How does a small helical protein hold on to a surface where exposed hydrophobic side chains sit right beside acidic ones? The first kind favors burial, while the second is costly to take out of water without a polar partner. That is the problem posed by this site on a Mesorhizobium response regulator with CheY-like receiver, AAA-type ATPase and DNA-binding domains.

The target sequence, which may cover just one domain: MSDRPRVLVVEDEWLIAEDVASDLRAAGYPVVGPVSSVAAALRLVEADKVDMALLDVQLNAETSLPIAEILLTRGTPFAFVTGYGRGDLPARFRNCKFVAKPASEAAILTAVADLASLRAKKP

The starting design, a 63-residue minibinder: SEYERRIAAMKQEILDLYREWKRTGDERVLEALIQAIEDYGEDPNQRADGERFERFVLSLAAQ

All structures and binding effects here come from computed models of the complex, with nothing measured. Each round makes its replacements in the binder, working from the best design so far.

## Round 1: positions 15 and 22

What does L15E+K22N do on helix 1?

Result: The modelled interaction gets much weaker. Binder Leu15 lies against target Leu15, Glu18 and Asp19, while binder Lys22 pairs with that aspartate and hydrogen-bonds to the target's Ala103 backbone. The variant cannot be placed reliably. Adding an acid and removing a base beside target carboxylates probably both hurt.

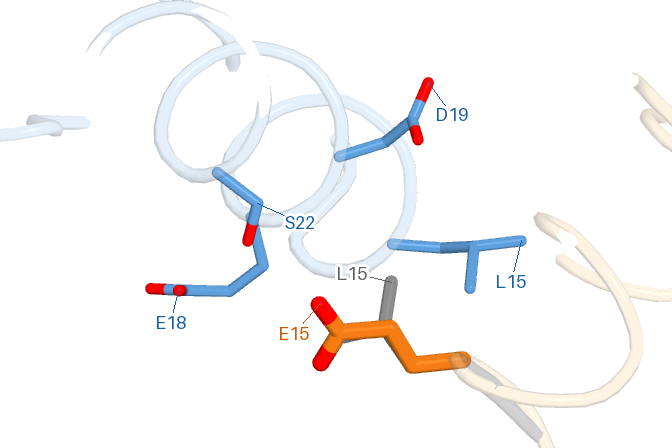
L15E laid onto the earlier pose, with the old side chain gray, the new one orange, and target Leu15, Glu18, Asp19 and Ser22 blue. The close-ups each come from a single predicted structure, whose polar contacts are dashed; the text counts only contacts that most of the models share.

## Round 2: positions 11 and 19

How does the design respond to K11V+R19K?

Result: Predicted affinity decreases. Binder Lys11 rests on target Trp14, and binder Arg19 forms salt bridges with target Asp19 and Asp23. Both new side chains are shorter and may reach less well, but the variant's model is too uncertain to show which matters.

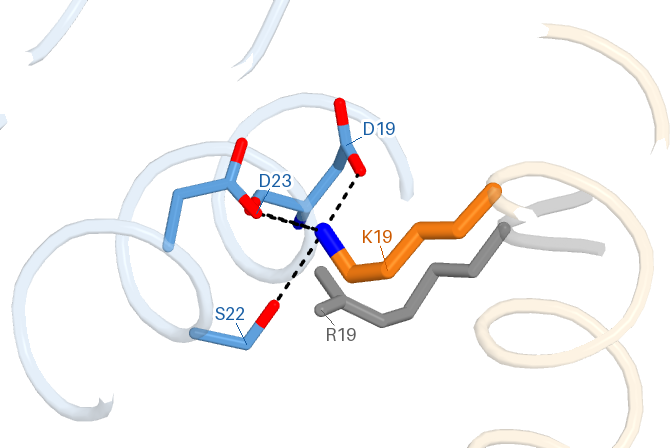
R19K with target Asp19, Ser22 and Asp23.

## Round 3: position 11

What follows from an aromatic ring, K11Y?

Result: Computed binding goes down sharply, and no dependable complex emerges. The flexible lysine chain can lie along the ring of target Trp14, a fit that the stiffer, bulkier tyrosine may be unable to copy.

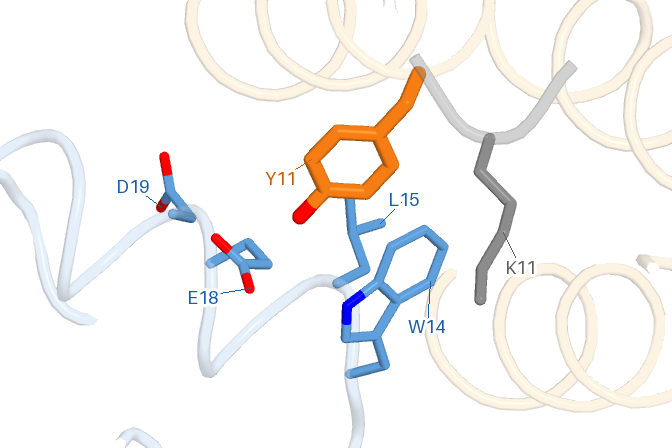
K11Y with target Trp14, Leu15, Glu18 and Asp19.

## Round 4: positions 18 and 52

What happens when Y18F+R52Q removes a hydroxyl and a charge?

Result: The pair is predicted to improve binding and is carried forward. Binder Phe18 keeps the tyrosine's contacts with target Leu15 and Asp19 and adds Glu18. On helix 3, binder Gln52 still touches target Glu13 but gives up the arginine's salt bridges to Asp12 and Glu13. Binder Arg19 also trades its bridge to target Asp19 for one to Glu18. A less polar ring may suit the target's leucine, although neither replacement is tested alone.

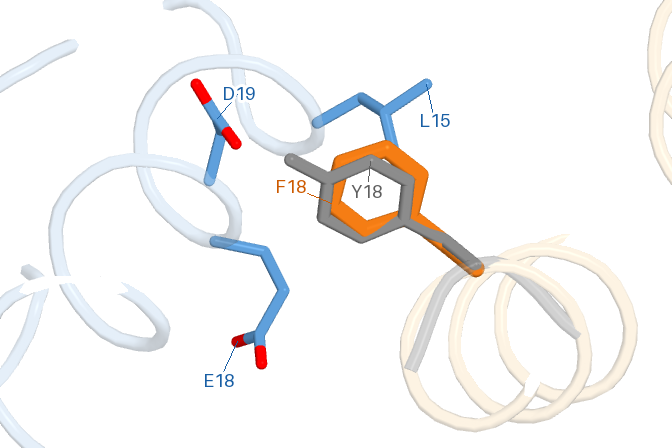
Y18F, with the old binder laid onto the new pose, beside target Leu15, Glu18 and Asp19.

## Round 5: position 53

What is the effect of trimming a ring to a methyl group with F53A?

Result: It is predicted to be harmless but brings no gain, so Phe53 stays. The ring touches target Glu13, Trp14 and Leu15, whereas alanine reaches only Trp14. The binder shifts, and its Leu15 and Arg19 pick up contacts with target Asp19 while dropping others, which may offset the loss.

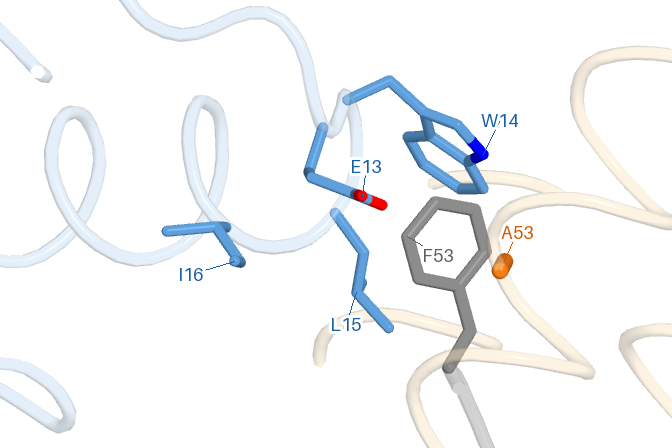
F53A with target Glu13, Trp14, Leu15 and Ile16.

## Round 6: position 15

How does a larger side chain, L15Y, fare?

Result: Predicted affinity decreases steeply. Binder Leu15 now sits against target Trp14 and Glu18, and with tyrosine the model finds no convincing arrangement. The ring is plausibly too large for this spot.

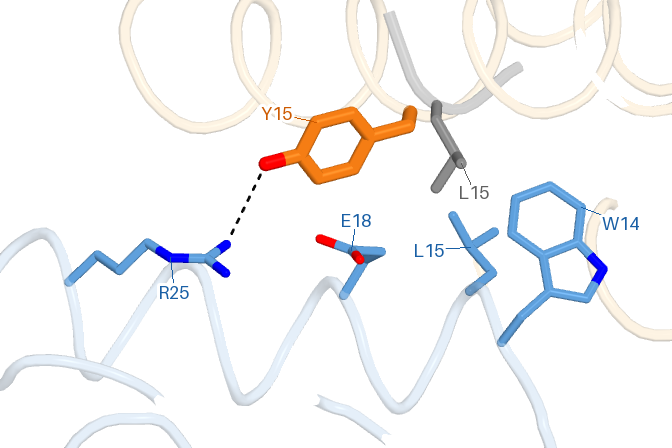
L15Y with target Trp14, Leu15, Glu18 and Arg25.

## Round 7: position 60

What does L60N do near the end of helix 3?

Result: It is predicted to be very harmful. Binder Leu60 only grazes target Asp19, and asparagine finds no lasting partner. Elsewhere, binder Tyr40 leaves target Trp14, and binder Arg19 approaches the like charge of target Arg25. The leucine's slight contact does not explain so large a loss.

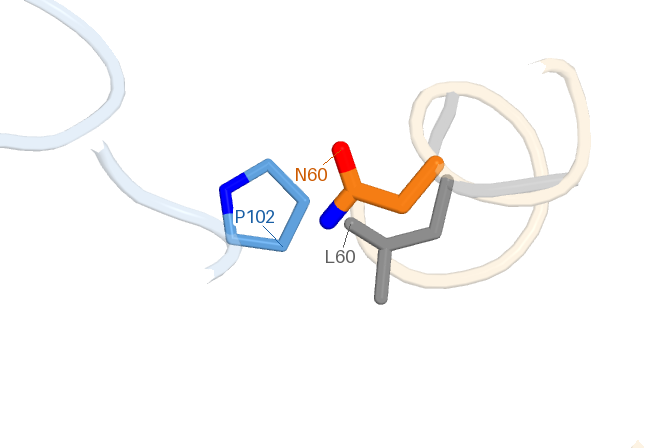
L60N, with the old binder laid onto the new pose, and target Pro102.

## Round 8: position 40

How does Y40N on helix 2 affect the complex?

Result: Computed binding goes far down. Binder Tyr40 leans on target Trp14, and the variant has no trustworthy docked position. Asparagine is small, polar and a poor helix former, so it may weaken that packing or the binder's own fold.

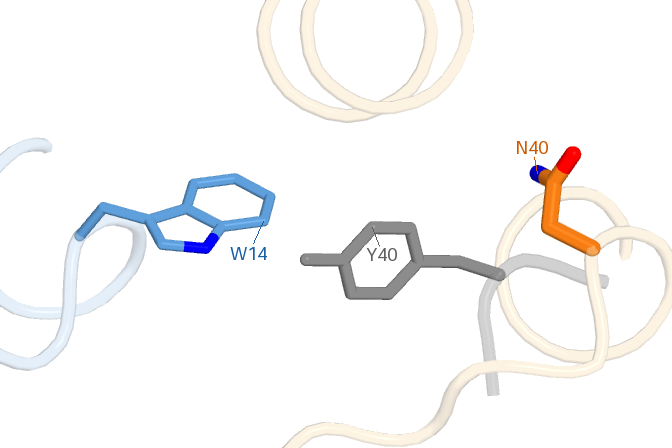
Y40N laid onto the earlier pose, beside target Trp14.

## Round 9: position 52

What comes of Q52P?

Result: The modelled interaction gets far weaker. Binder Gln52 lies against target Glu13, but with proline the binder's placement becomes uncertain. Proline lacks a backbone amide hydrogen and probably distorts helix 3.

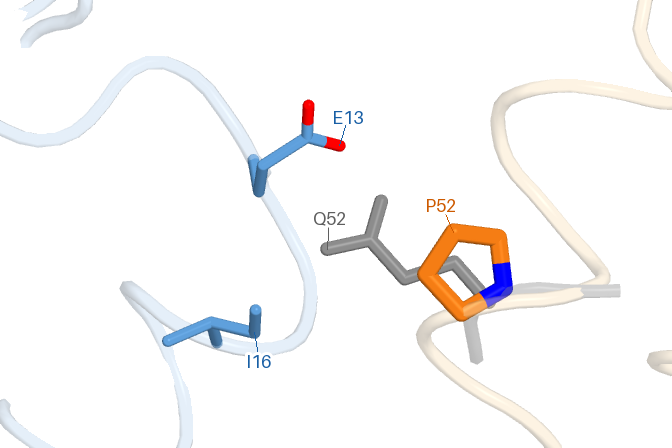
Q52P laid onto the earlier pose, with target Glu13 and Ile16.

## Round 10: position 56

What happens when F56L exchanges a ring for a branched chain?

Result: Predicted affinity increases greatly, and F56L joins Y18F+R52Q in the best design so far. Leucine keeps the ring's contacts with target Leu15 and Ile16 but no longer touches Asp19. As the binder shifts, its Leu15 gains target Leu15 and Asp19, its Arg19 leaves target Glu18 and hydrogen-bonds to the Asp19 backbone, and its Ile14 leaves target Trp14. The smaller side chain seems to let helix 1 seat better.

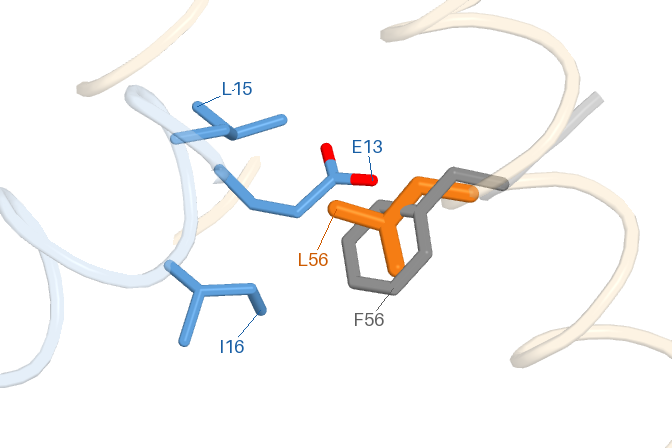
F56L, with the old binder laid onto the new pose, beside target Glu13, Leu15 and Ile16.

## Round 11: positions 15 and 63

How does L15Q+Q63V compare?

Result: It is predicted to impair binding severely, leaving no reliable complex. Binder Leu15 is now surrounded by target Trp14, Leu15, Glu18 and Asp19, while the binder's terminal Gln63 merely brushes target Pro102. Making the central leucine polar is the likelier cause, though it is not isolated.

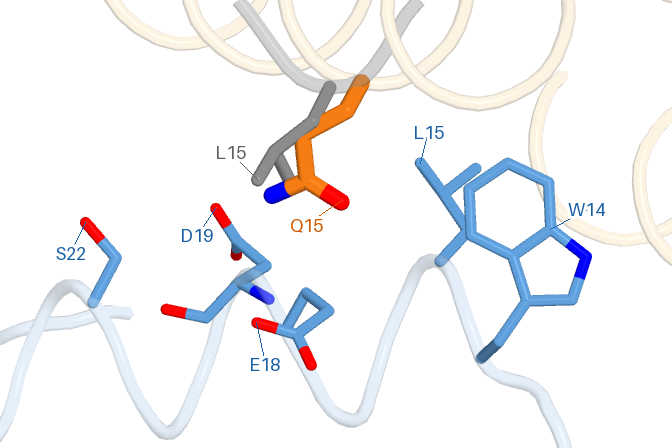
L15Q with target Trp14, Leu15, Glu18, Asp19 and Ser22.

## Round 12: positions 19 and 40

What does R19K+Y40L change?

Result: Computed binding holds about level, and the pair is not kept. Like arginine, binder Lys19 bridges to target Asp19 and Asp23 and bonds to the Asp19 backbone; it also hydrogen-bonds to Ser22. Either base appears to serve, which casts suspicion on K11V in round 2. Neither tyrosine nor leucine at binder position 40 consistently touches the target in this pose.

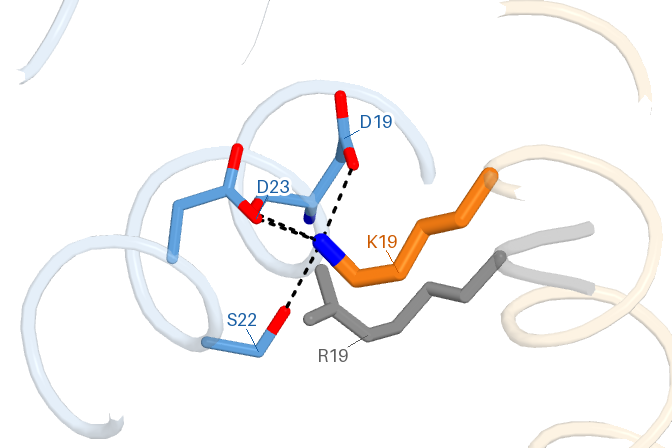
R19K beside target Asp19, Ser22 and Asp23.

## Round 13: position 56

How does the site respond to L56W?

Result: The modelled interaction weakens greatly. Tryptophan keeps target Leu15 and Ile16 and also reaches Asp19 and Pro102, but the binder moves. Despite new contacts elsewhere, its Leu15 loses target Leu15 and Asp19, and its Arg19 loses the backbone hydrogen bond. This largely reverses round 10, suggesting that bulk here unseats helix 1.

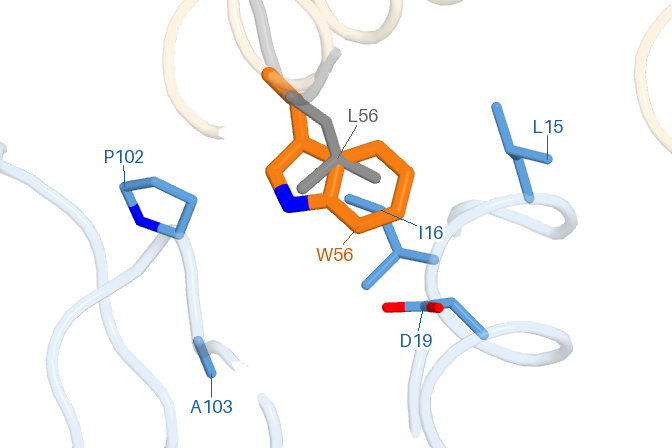
L56W, with the old binder laid onto the new pose, among target Leu15, Ile16, Asp19, Pro102 and Ala103.

## Round 14: positions 19 and 56

What is the effect of R19E+L56I?

Result: Predicted affinity drops a long way. Binder Glu19 hydrogen-bonds to target Ser22 but puts a negative charge beside Asp19 and Asp23, where arginine makes salt bridges. Binder Ile56 keeps target Ile16 and exchanges Leu15 for Glu13. Repulsion is a likely cause, though the altered branching may contribute.

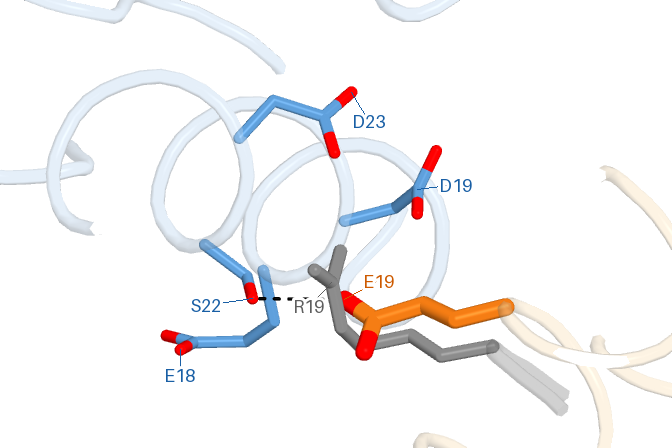
R19E with target Glu18, Asp19, Ser22 and Asp23.

## Round 15: position 57

What does V57A do on helix 3?

Result: Computed binding goes down. Binder Val57 lightly touches target Leu15; alanine loses that touch, and binder Phe53 moves against the same leucine. Valine may support packing at the edge of the interface, but the contacts offer little explanation.

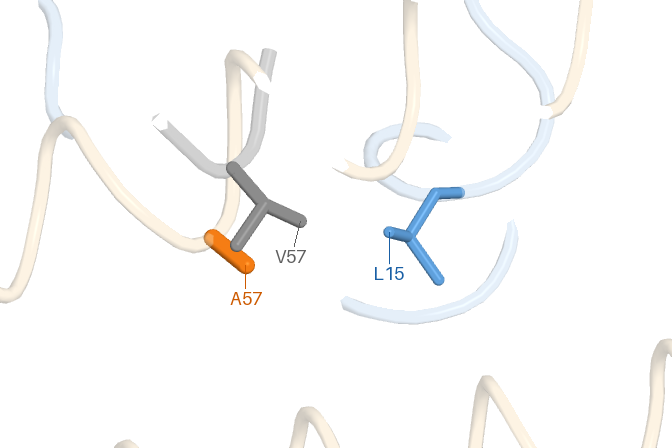
V57A with target Leu15.

## Round 16: position 15

How does a small side chain, L15S, fare?

Result: It is predicted to be highly harmful. Serine only skims target Trp14 and Leu15, where leucine packs against both as well as Glu18 and Asp19. Binder Phe53 gains contacts, but binder Arg19 loses its salt bridges and backbone hydrogen bond. The leucine therefore seems to help hold the charged contacts in place too.

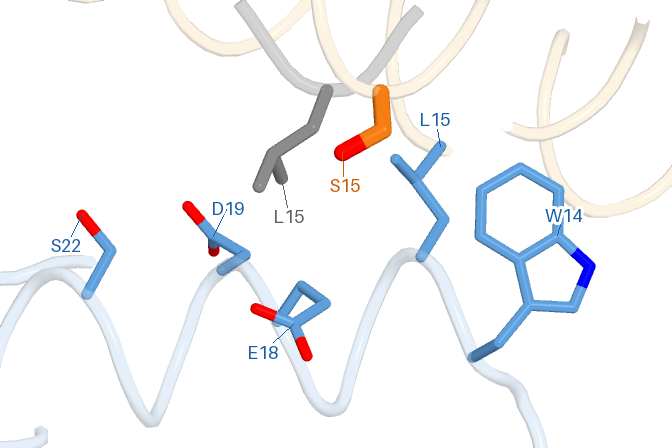
L15S with target Trp14, Leu15, Glu18, Asp19 and Ser22.

## Round 17: positions 11 and 22

What happens when K11M+K22Y replaces two lysines?

Result: The modelled interaction becomes much weaker, with no well-defined complex. Binder Lys11 lies on target Trp14, and binder Lys22 pairs with target Asp19. Removing two positive charges opposite an acidic surface is probably costly, but their shares cannot be separated.

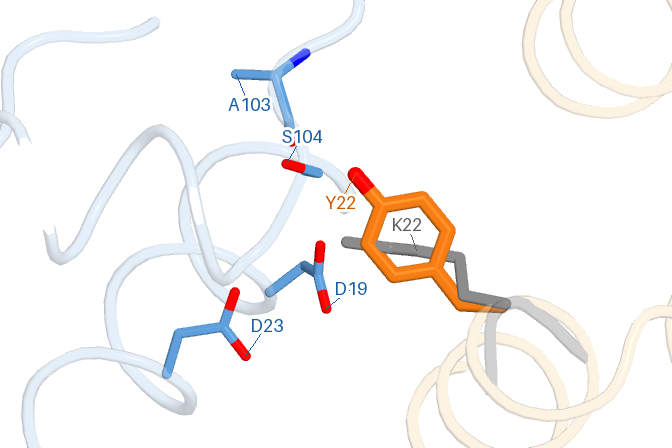
K22Y laid onto the earlier pose, with target Asp19, Asp23, Ala103 and Ser104.

## Round 18: positions 11 and 14

What comes of K11F+I14L?

Result: The pair is predicted to impair binding. Binder Phe11 keeps target Trp14 and adds Leu15 and Glu18, while binder Leu14 touches target Leu15 as isoleucine does. Binder Leu15, however, loses target Trp14. The ring may crowd that leucine, or the lost charge or I14L may matter.

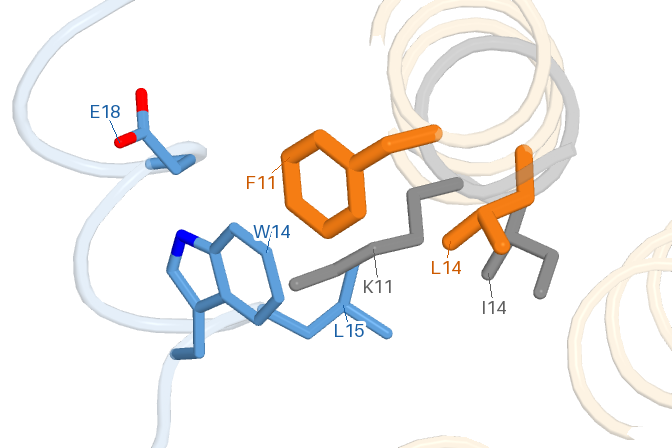
K11F+I14L with target Trp14, Leu15 and Glu18.

## What the predictions favor

The best design overall carries Y18F+R52Q+F56L, and its predicted binding is far stronger than that of the start, with a confidently modelled interface.

Its sequence: SEYERRIAAMKQEILDLFREWKRTGDERVLEALIQAIEDYGEDPNQRADGEQFERLVLSLAAQ

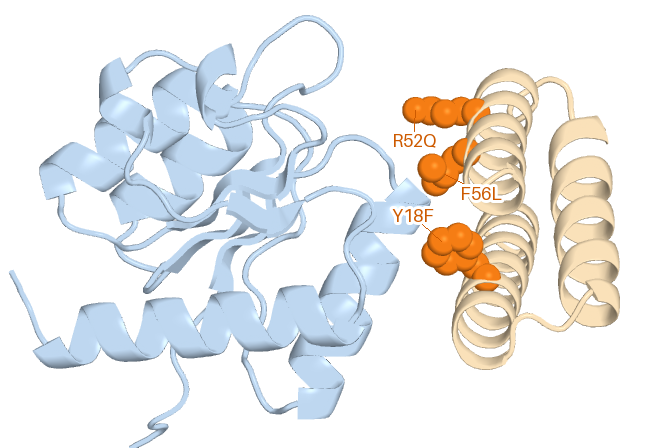
The whole final complex, with the target pale blue, the binder pale orange, and side chains that differ from the start as orange spheres.

The predictions favor a closely fitted hydrophobic center over target Trp14, Leu15 and Ile16. Leucine suits binder position 15, where acidic, polar and aromatic alternatives all fare badly. It also suits binder position 56, where aromatic rings touch more of the target yet give weaker computed binding. Binder Phe18 extends this patch and Gln52 hydrogen-bonds to target Glu13, though they are supported only as a pair.

Beside that center, the models favor positive charge facing target Asp19 and Asp23: arginine or lysine at binder position 19 and, judging from paired replacements, lysine at 22. Every variant that replaces binder Lys11, which lies along target Trp14, loses ground.

Binder position 53 tolerates alanine where tested, but Val57 and Leu60 are worth keeping despite their slight contacts, and position 40 appears to prefer tyrosine or leucine to asparagine. Above all, the predictions argue against acids facing the target's carboxylates, proline within helix 3, and extra bulk in the hydrophobic center.